# Side Chains at a Helical Interface: A Minibinder Against a DUF5318 Protein

## The target and its site

The target was a DUF5318 domain-containing protein from an unclassified *Corynebacterium*; the sequence below may be only one domain of it.

Target sequence: MATFSTPVSHMLQRAQALRGLKAGTRRQEELCDASFLLSTAAQFHGTQAGRTCPVCASDELKEVLWVHGEELGRASNTARTHEEILRMADAGAHFEVHTVEVCPACRWNHILVARSVGPDEKPK

The site combined several surfaces. One target helix offered Phe36, Leu37, Thr40, Ala41, Gln43, Phe44 and His45, a largely greasy and aromatic face. Beside it lay a strand segment, Asn77 to Arg80, flanked by loop residues Arg74, Ser76 and Thr81. Glu84, on another helix, added a negative charge.

The binder was a 68-residue minibinder.

Starting design: SSEEEARRAFLEASRRFLELVAEALRRGERMREPSREIEDAAEEALRQAKKVGKSFELMDLVQRILNQ

Folding the sequences together gives this model.
Amino acid sequence: MATFSTPVSHMLQRAQALRGLKAGTRRQEELCDASFLLSTAAQFHGTQAGRTCPVCASDELKEVLWVHGEELGRASNTARTHEEILRMADAGAHFEVHTVEVCPACRWNHILVARSVGPDEKPK
Amino acid sequence: SSEEEARRAFLEASRRFLELVAEALRRGERMREPSREIEDAAEEALRQAKKVGKSFELMDLVQRILNQ
């Protein structure tokens, strides 16, 4: 049975990044750097965010579930459905799941929430 | 039928993507930084996959190939 940790919000970090962009202390190319895989996964796997991109105001902002972990091997750093994540955890893997917002238009991306997941509540 | 045509388009687009990857690998190119042609072929294959309800399966393959 899959167990998820308490969510860790990244909304403060997101706000700081956007303030840096507005103030000129962060470059857009530094922040709007979604890889082809992340951007494509958002386009074809992602769900509508229901809000506009904070950088370019596009209405195509998406949310994806992005997974990372040594136990995932080649599946690490990929987009997955919730059902796939449950199956991976049920198979015994421990890993991180990030809810990520991604703008396909300008390549903005940022983690919104992070959780650890696994079959039991064991350390990463 | 319309379903058969959609399935053929999906398989054809998927085959083209894989052929471009194979050709690039034979030339010693790295899939971490795929050519625009390979990216375009992946996007087209995914567009066709969505029409036949296979976008998740194809995206899994694309991720395995390009996440090298």

Two binder helices met the target. On helix 2, Glu39, Ala42 and Glu43 lay against target Phe36, and Leu46 against target Phe44. On helix 3, Phe56, Met59, Asp60, Gln63, Leu66 and Asn67 covered the rest of the site.

Structures and outcomes alike are computed, not measured: they are plausible predictions that no experiment has checked. Each trial was compared with the baseline, the best design so far.

## Trial 1: Glu39Ser

This change replaced binder Glu39, on helix 2, which rested against target Phe36. A long, acidic side chain gave way to a short, neutral one.

Predicted binding was greatly reduced, and the baseline stayed as it was. The model found no settled placement for Ser39, so no new contacts can be read. The loss of size, charge or both may be to blame.

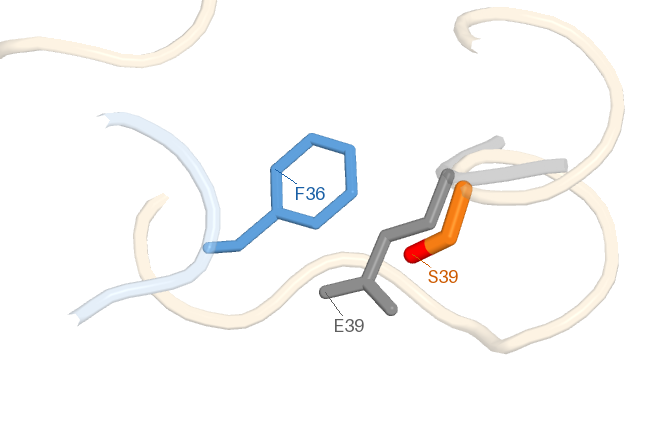
Glu39Ser beside target Phe36, with the old side chain in gray, the new one in orange and the target's residues in blue. Dashes in these pictures mark polar contacts in a single prediction; the discussion ignores those that don't recur across predictions.

## Trial 2: Leu46Val

Binder Leu46, also on helix 2, sat against target Phe44. The change to valine kept the side chain greasy but made it smaller.

The variant ranked worse, and the baseline was kept. Val46 had no reliable modelled position. A likely reason is that the smaller side chain covered less of the target's aromatic ring.

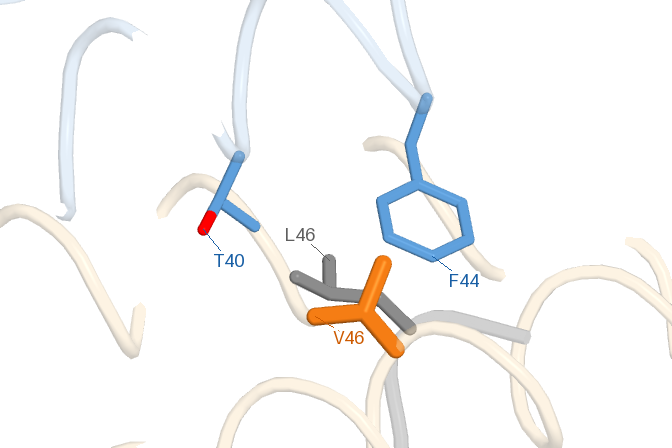
Leu46Val, shown with target Thr40 and Phe44.

## Trial 3: Phe56Val and Met59Ser

Two changes on helix 3 came together. Binder Phe56 touched target His45 and Thr81, while binder Met59 touched target Thr40, Ala41 and His45. Both replacements were smaller, and serine was also polar.

Together they were predicted to be severely damaging, so neither was carried forward. The pose was too uncertain to show what replaced the old contacts. Lost greasy bulk is a reasonable explanation, but the pair cannot be divided into separate effects.

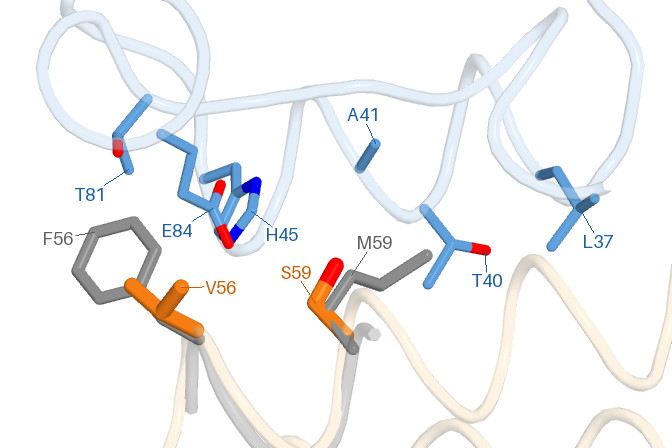
Phe56Val and Met59Ser laid onto the earlier design's pose, with target Leu37, Thr40, Ala41, His45, Thr81 and Glu84.

## Trial 4: Asn67Ser

Binder Asn67, near the end of helix 3, lay against target Leu37, and its side chain hydrogen-bonded to the backbone of target Ser76. Serine is smaller but still polar.

Predicted binding was essentially unchanged, and the baseline kept Asn67. Ser67 hydrogen-bonded to the backbone of target Arg74 instead, while binder Gln63 gained contact with target Ala79. Keeping a polar group here may have offset the lost contact with Leu37.

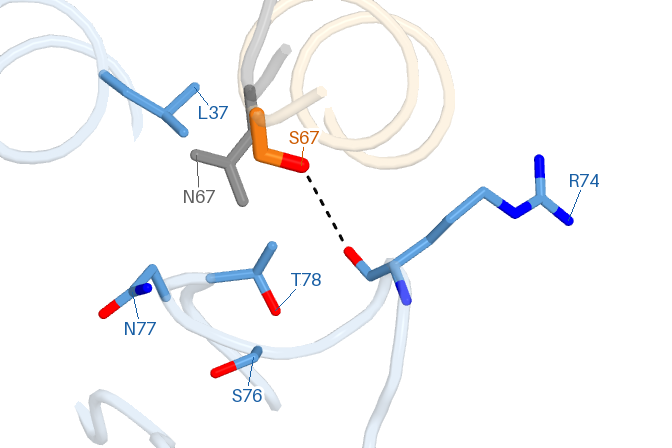
Asn67Ser near target Leu37, Arg74, Ser76, Asn77 and Thr78.

## Trial 5: Met59Phe and Leu66Trp

Both changes put aromatic side chains on helix 3. Binder Met59 touched target Thr40, Ala41 and His45; binder Leu66 touched target Phe36 and Leu37.

The pair ranked better, and both changes entered the baseline. Phe59 kept its predecessor's contacts and added target Leu37, while Trp66 kept both of its own. Binder Asn67 lost its contact with Leu37. Larger aromatic surfaces plausibly suited this greasy region, though the trial does not show which change mattered more.

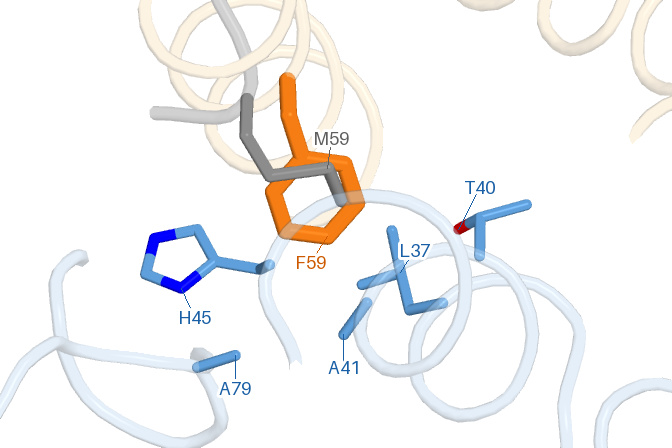
Met59Phe among target Leu37, Thr40, Ala41, His45 and Ala79.

## Trial 6: Glu43Leu

Binder Glu43, on helix 2, lay against target Phe36. Here an acidic side chain was exchanged for a greasy one.

The change was predicted to be advantageous, and Leu43 joined the baseline. The contact was still with target Phe36, so its character changed rather than its location. Leucine probably suits an aromatic neighbor better than a charged group does.

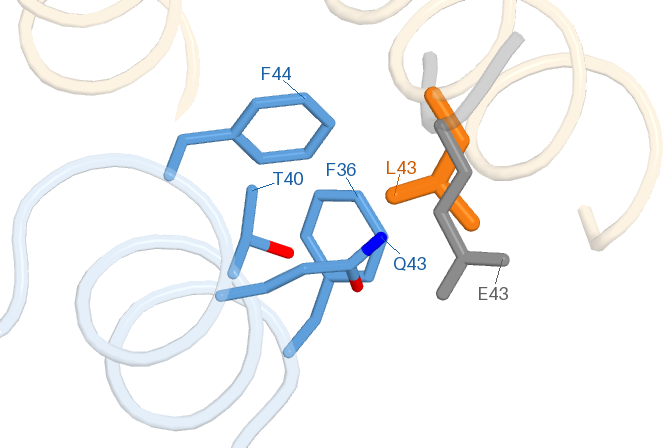
Glu43Leu facing target Phe36, Thr40, Gln43 and Phe44.

## Trial 7: Glu39Lys and Asp60Leu

Binder Glu39 still touched target Phe36. Binder Asp60, on helix 3, formed a salt bridge with target Arg80 but also sat near the like-charged target Glu84. The changes reversed the first charge and removed the second.

This pair ranked far worse, and the baseline was unchanged. Lys39 still touched Phe36, but Leu60 made only slight contact with target His45, Arg80 and Glu84. Binder Ala42 lost Phe36, and binder Asn67 lost its hydrogen bond to the backbone of Ser76. Leucine cannot replace the salt bridge, which may explain part of the loss.

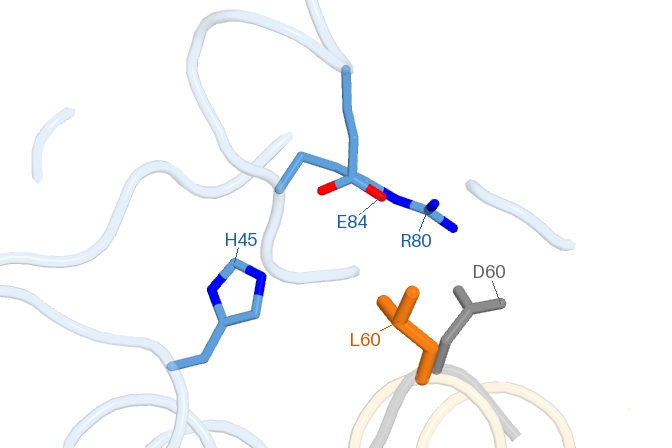
Asp60Leu near target His45, Arg80 and Glu84.

## Trial 8: Glu39Met and Asp60Trp

The same two positions changed again, from the same baseline contacts: Glu39 with target Phe36, and Asp60 with target Arg80, close to Glu84. This time both replacements were large and uncharged.

The combination was predicted to be very harmful and was not kept. Met39 still touched Phe36, and Trp60 lay against Arg80. Binder Leu43 gained target Phe44, but binder Arg64 came near the like-charged target Arg74, and Asn67 lost its hydrogen bond to that residue's backbone. Bulk evidently did not make up for the two missing acids, whose shares remain unresolved.

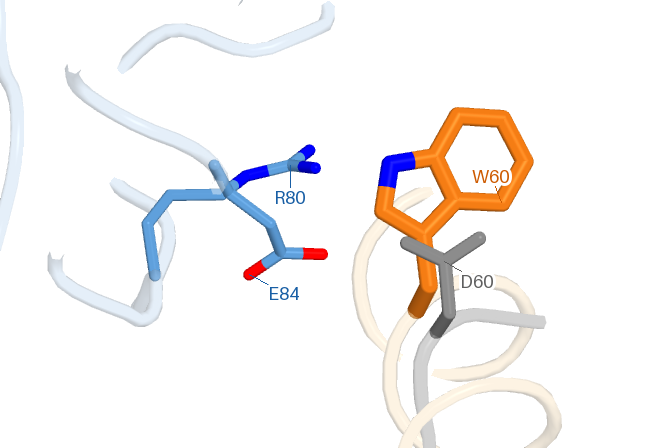
Asp60Trp beside target Arg80 and Glu84.

## Trial 9: Arg47Phe

Binder Arg47, on helix 2, made only slight contact with target Phe44. The change placed an aromatic ring there.

It was predicted to be harmless but no better, so Arg47 stayed. Phe47 made the same slight contact. With so little contact before or after, a small effect is unsurprising.

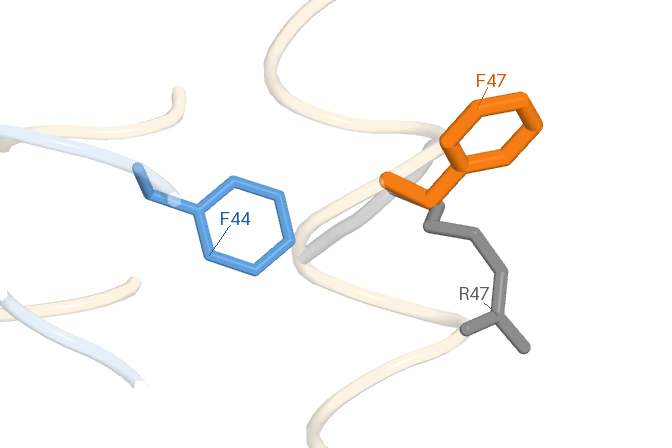
Arg47Phe near target Phe44.

## Trial 10: Phe59Ala

Binder Phe59, introduced earlier, touched target Leu37, Thr40, Ala41 and His45. Alanine cut the side chain back to a single methyl group.

Predicted binding fell sharply, and the baseline kept Phe59. Ala59 held on to His45 alone. The lost contacts suggest that bulk at this position matters.

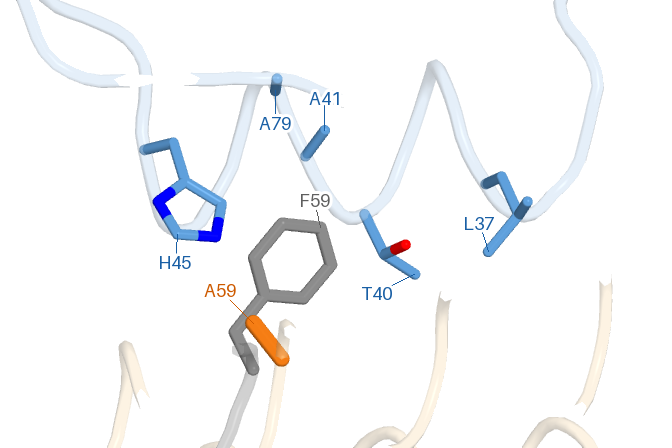
Phe59Ala among target Leu37, Thr40, Ala41, His45 and Ala79.

## Trial 11: Phe56Arg

In the current baseline, binder Phe56 lay against target His45. The change swapped a greasy ring for a long, positively charged side chain.

The variant ranked better, so Arg56 became part of the baseline. It still touched His45, yet Phe59 lost Leu37 and Asp60 lost its salt bridge with target Arg80. These contacts do not explain the gain.

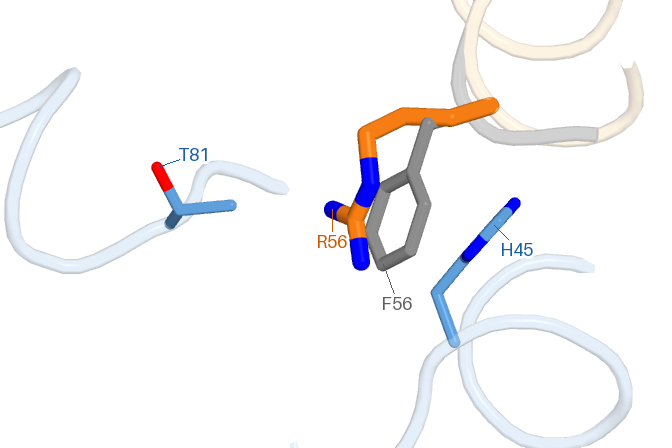
Phe56Arg beside target His45 and Thr81.

## Trial 12: Arg47Trp and Gln63Leu

Binder Arg47 now rested against target Phe44. Binder Gln63, on helix 3, touched target Leu37 and Thr78, and its side chain hydrogen-bonded to the backbone of Ala79. Both replacements were uncharged, and leucine was also nonpolar.

Together the changes were predicted to be strongly damaging, and neither was kept. Trp47 stayed on Phe44, and Leu63 kept Leu37 and Thr78 but not the hydrogen bond, which its side chain cannot form. Hydrogen bonds from binder Ser55's backbone to His45 and from Asn67 to Arg74's backbone also disappeared. The lost polar contact at position 63 is a plausible cause, not an isolated one.

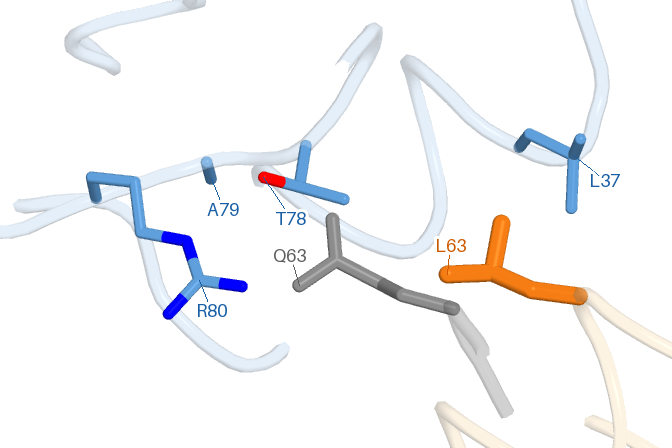
Gln63Leu near target Leu37, Thr78, Ala79 and Arg80.

## Trial 13: Lys50Leu

Binder Lys50, on helix 2, only grazed target Phe44. Leucine removed its charge.

The change was predicted to be tolerated, with no real gain, and Lys50 remained. Leu50 had no steady contact with the target. This position probably contributes little through direct contact.

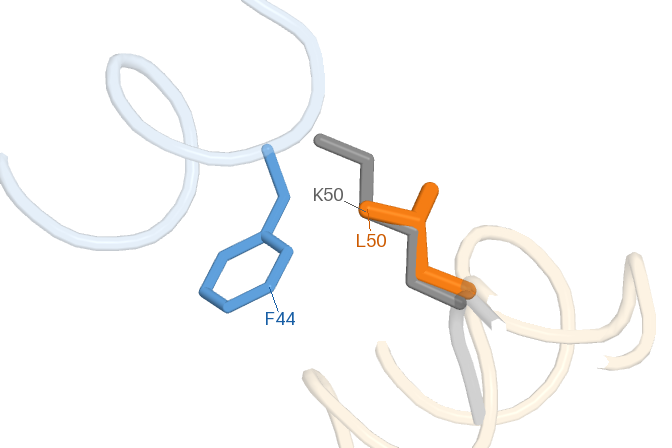
Lys50Leu near target Phe44.

## Trial 14: Glu39Ala

Binder Glu39 was changed alone, from a baseline in which it touched target Phe36. Alanine is small and uncharged.

The variant ranked far worse, leaving the baseline intact. Ala39 still touched Phe36, while Gln63 lost target Leu37. Contact with Phe36 was therefore not enough; the missing acid may matter, although no modelled partner for its charge explains why.

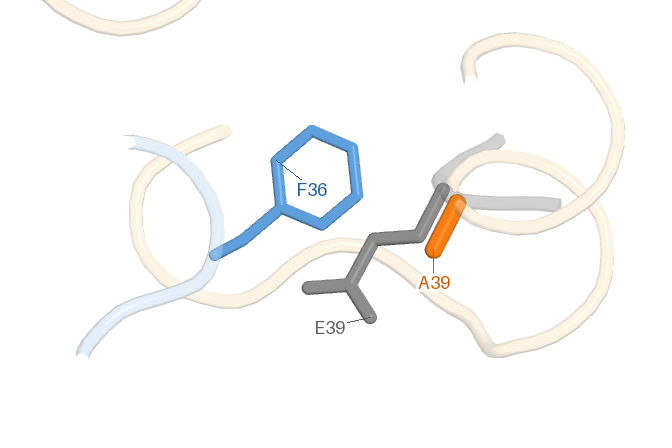
Glu39Ala beside target Phe36.

## Trial 15: Asn67His

Binder Asn67 now hydrogen-bonded through its side chain to the backbones of target Arg74 and Ser76. Histidine is larger but can also hydrogen-bond.

Predicted binding stayed about the same, and Asn67 was retained. His67 hydrogen-bonded to the backbone of target Asn77 and rested against that residue, while Phe59 gained Ala79. One polar arrangement seems to have substituted for another.

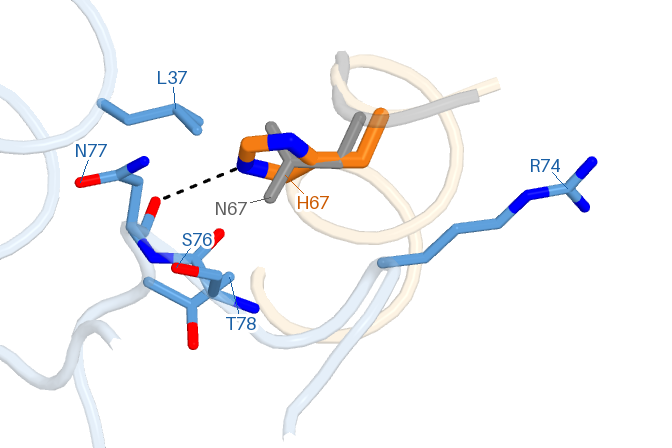
Asn67His near target Leu37, Arg74, Ser76, Asn77 and Thr78.

## Trial 16: Glu39Val and Arg56Thr

Binder Glu39 touched target Phe36, and binder Arg56 touched target His45. Both charged side chains were replaced by smaller, neutral ones.

The pair was predicted to be highly damaging, and the baseline did not change. Neither new residue had a trustworthy position. Losing Glu39 may account for much of this, given the single changes there, but the part played by Arg56Thr is unknown.

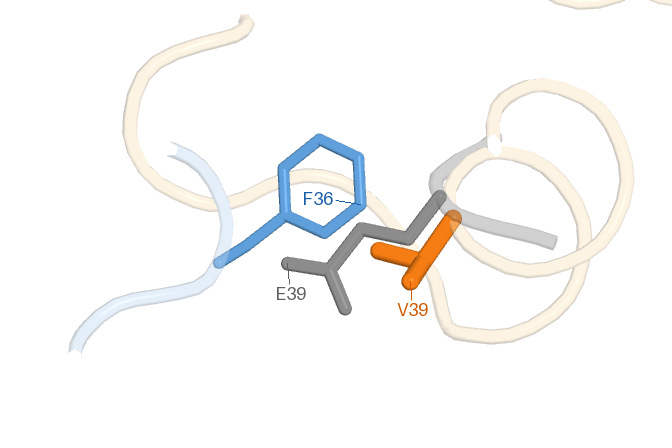
Glu39Val beside target Phe36.

## Trial 17: Phe59His

Binder Phe59 touched target Thr40, Ala41 and His45. Histidine kept an aromatic ring but made it smaller and more polar.

The change was predicted to be neutral, so Phe59 stayed. His59 kept all three contacts and added hydrogen bonds to Thr40 and to the backbones of Leu37 and Ala41. Leu43 and Lys50 gained Phe44, and Leu46 gained Thr40. The new polar contacts may have balanced the loss of greasy surface.

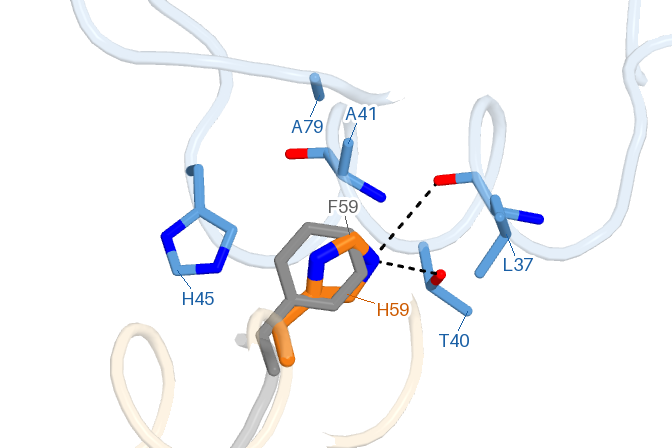
Phe59His among target Leu37, Thr40, Ala41, His45 and Ala79.

## The final design

The best design was the baseline after Trial 11. It carried Glu43Leu, Phe56Arg, Met59Phe and Leu66Trp, and ranked far better than the start, with a confidently modelled interface.

Final design: SSEEEARRAFLEASRRFLELVAEALRRGERMREPSREIEDAALEALRQAKKVGKSRELFDLVQRIWNQ

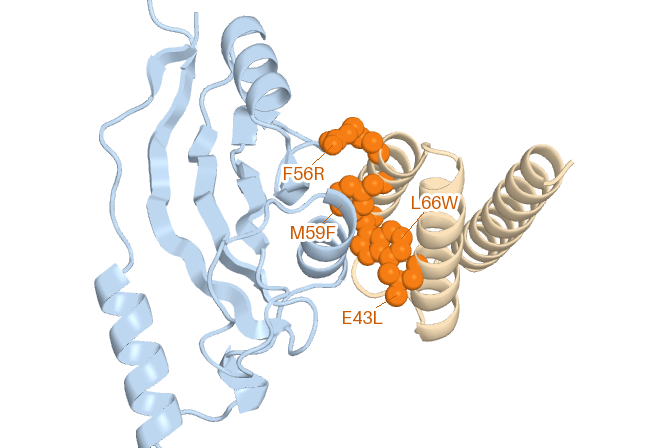
The whole final complex, with the target in pale blue, the binder in pale orange and the side chains that differ from the start as orange spheres.

## What this target wants from a binder

The predictions favor greasy side chains on binder helix 2 facing the target's Phe36 and Phe44: leucine at 43 rather than glutamate, and leucine at 46 rather than the smaller valine. Position 39 is the exception. Glutamate is favored there, since serine and alanine were each very damaging alone, and lysine, methionine and valine failed in pairs. The contacts do not fully explain this.

On helix 3, position 59 calls for an aromatic side chain against Thr40, Ala41 and His45. Phenylalanine and histidine ranked alike, while alanine was much worse. Tryptophan at 66 is favored against Phe36 and Leu37, but only as part of a successful pair. Arginine at 56 outranked phenylalanine for reasons that remain unclear.

Near the strand, glutamine at 63 is worth keeping for its hydrogen bond to Ala79's backbone, though leucine was tried only alongside another change. Asparagine, serine and histidine all served at 67, so a polar side chain is a sensible choice. Aspartate at 60 is a cautious one: its replacements failed only alongside changes at 39, and its salt bridge was absent from the final model.

Positions 47 and 50 tolerated single changes and offer more freedom. Above all, the predictions advise against replacing Glu39 or shrinking the side chain at 59.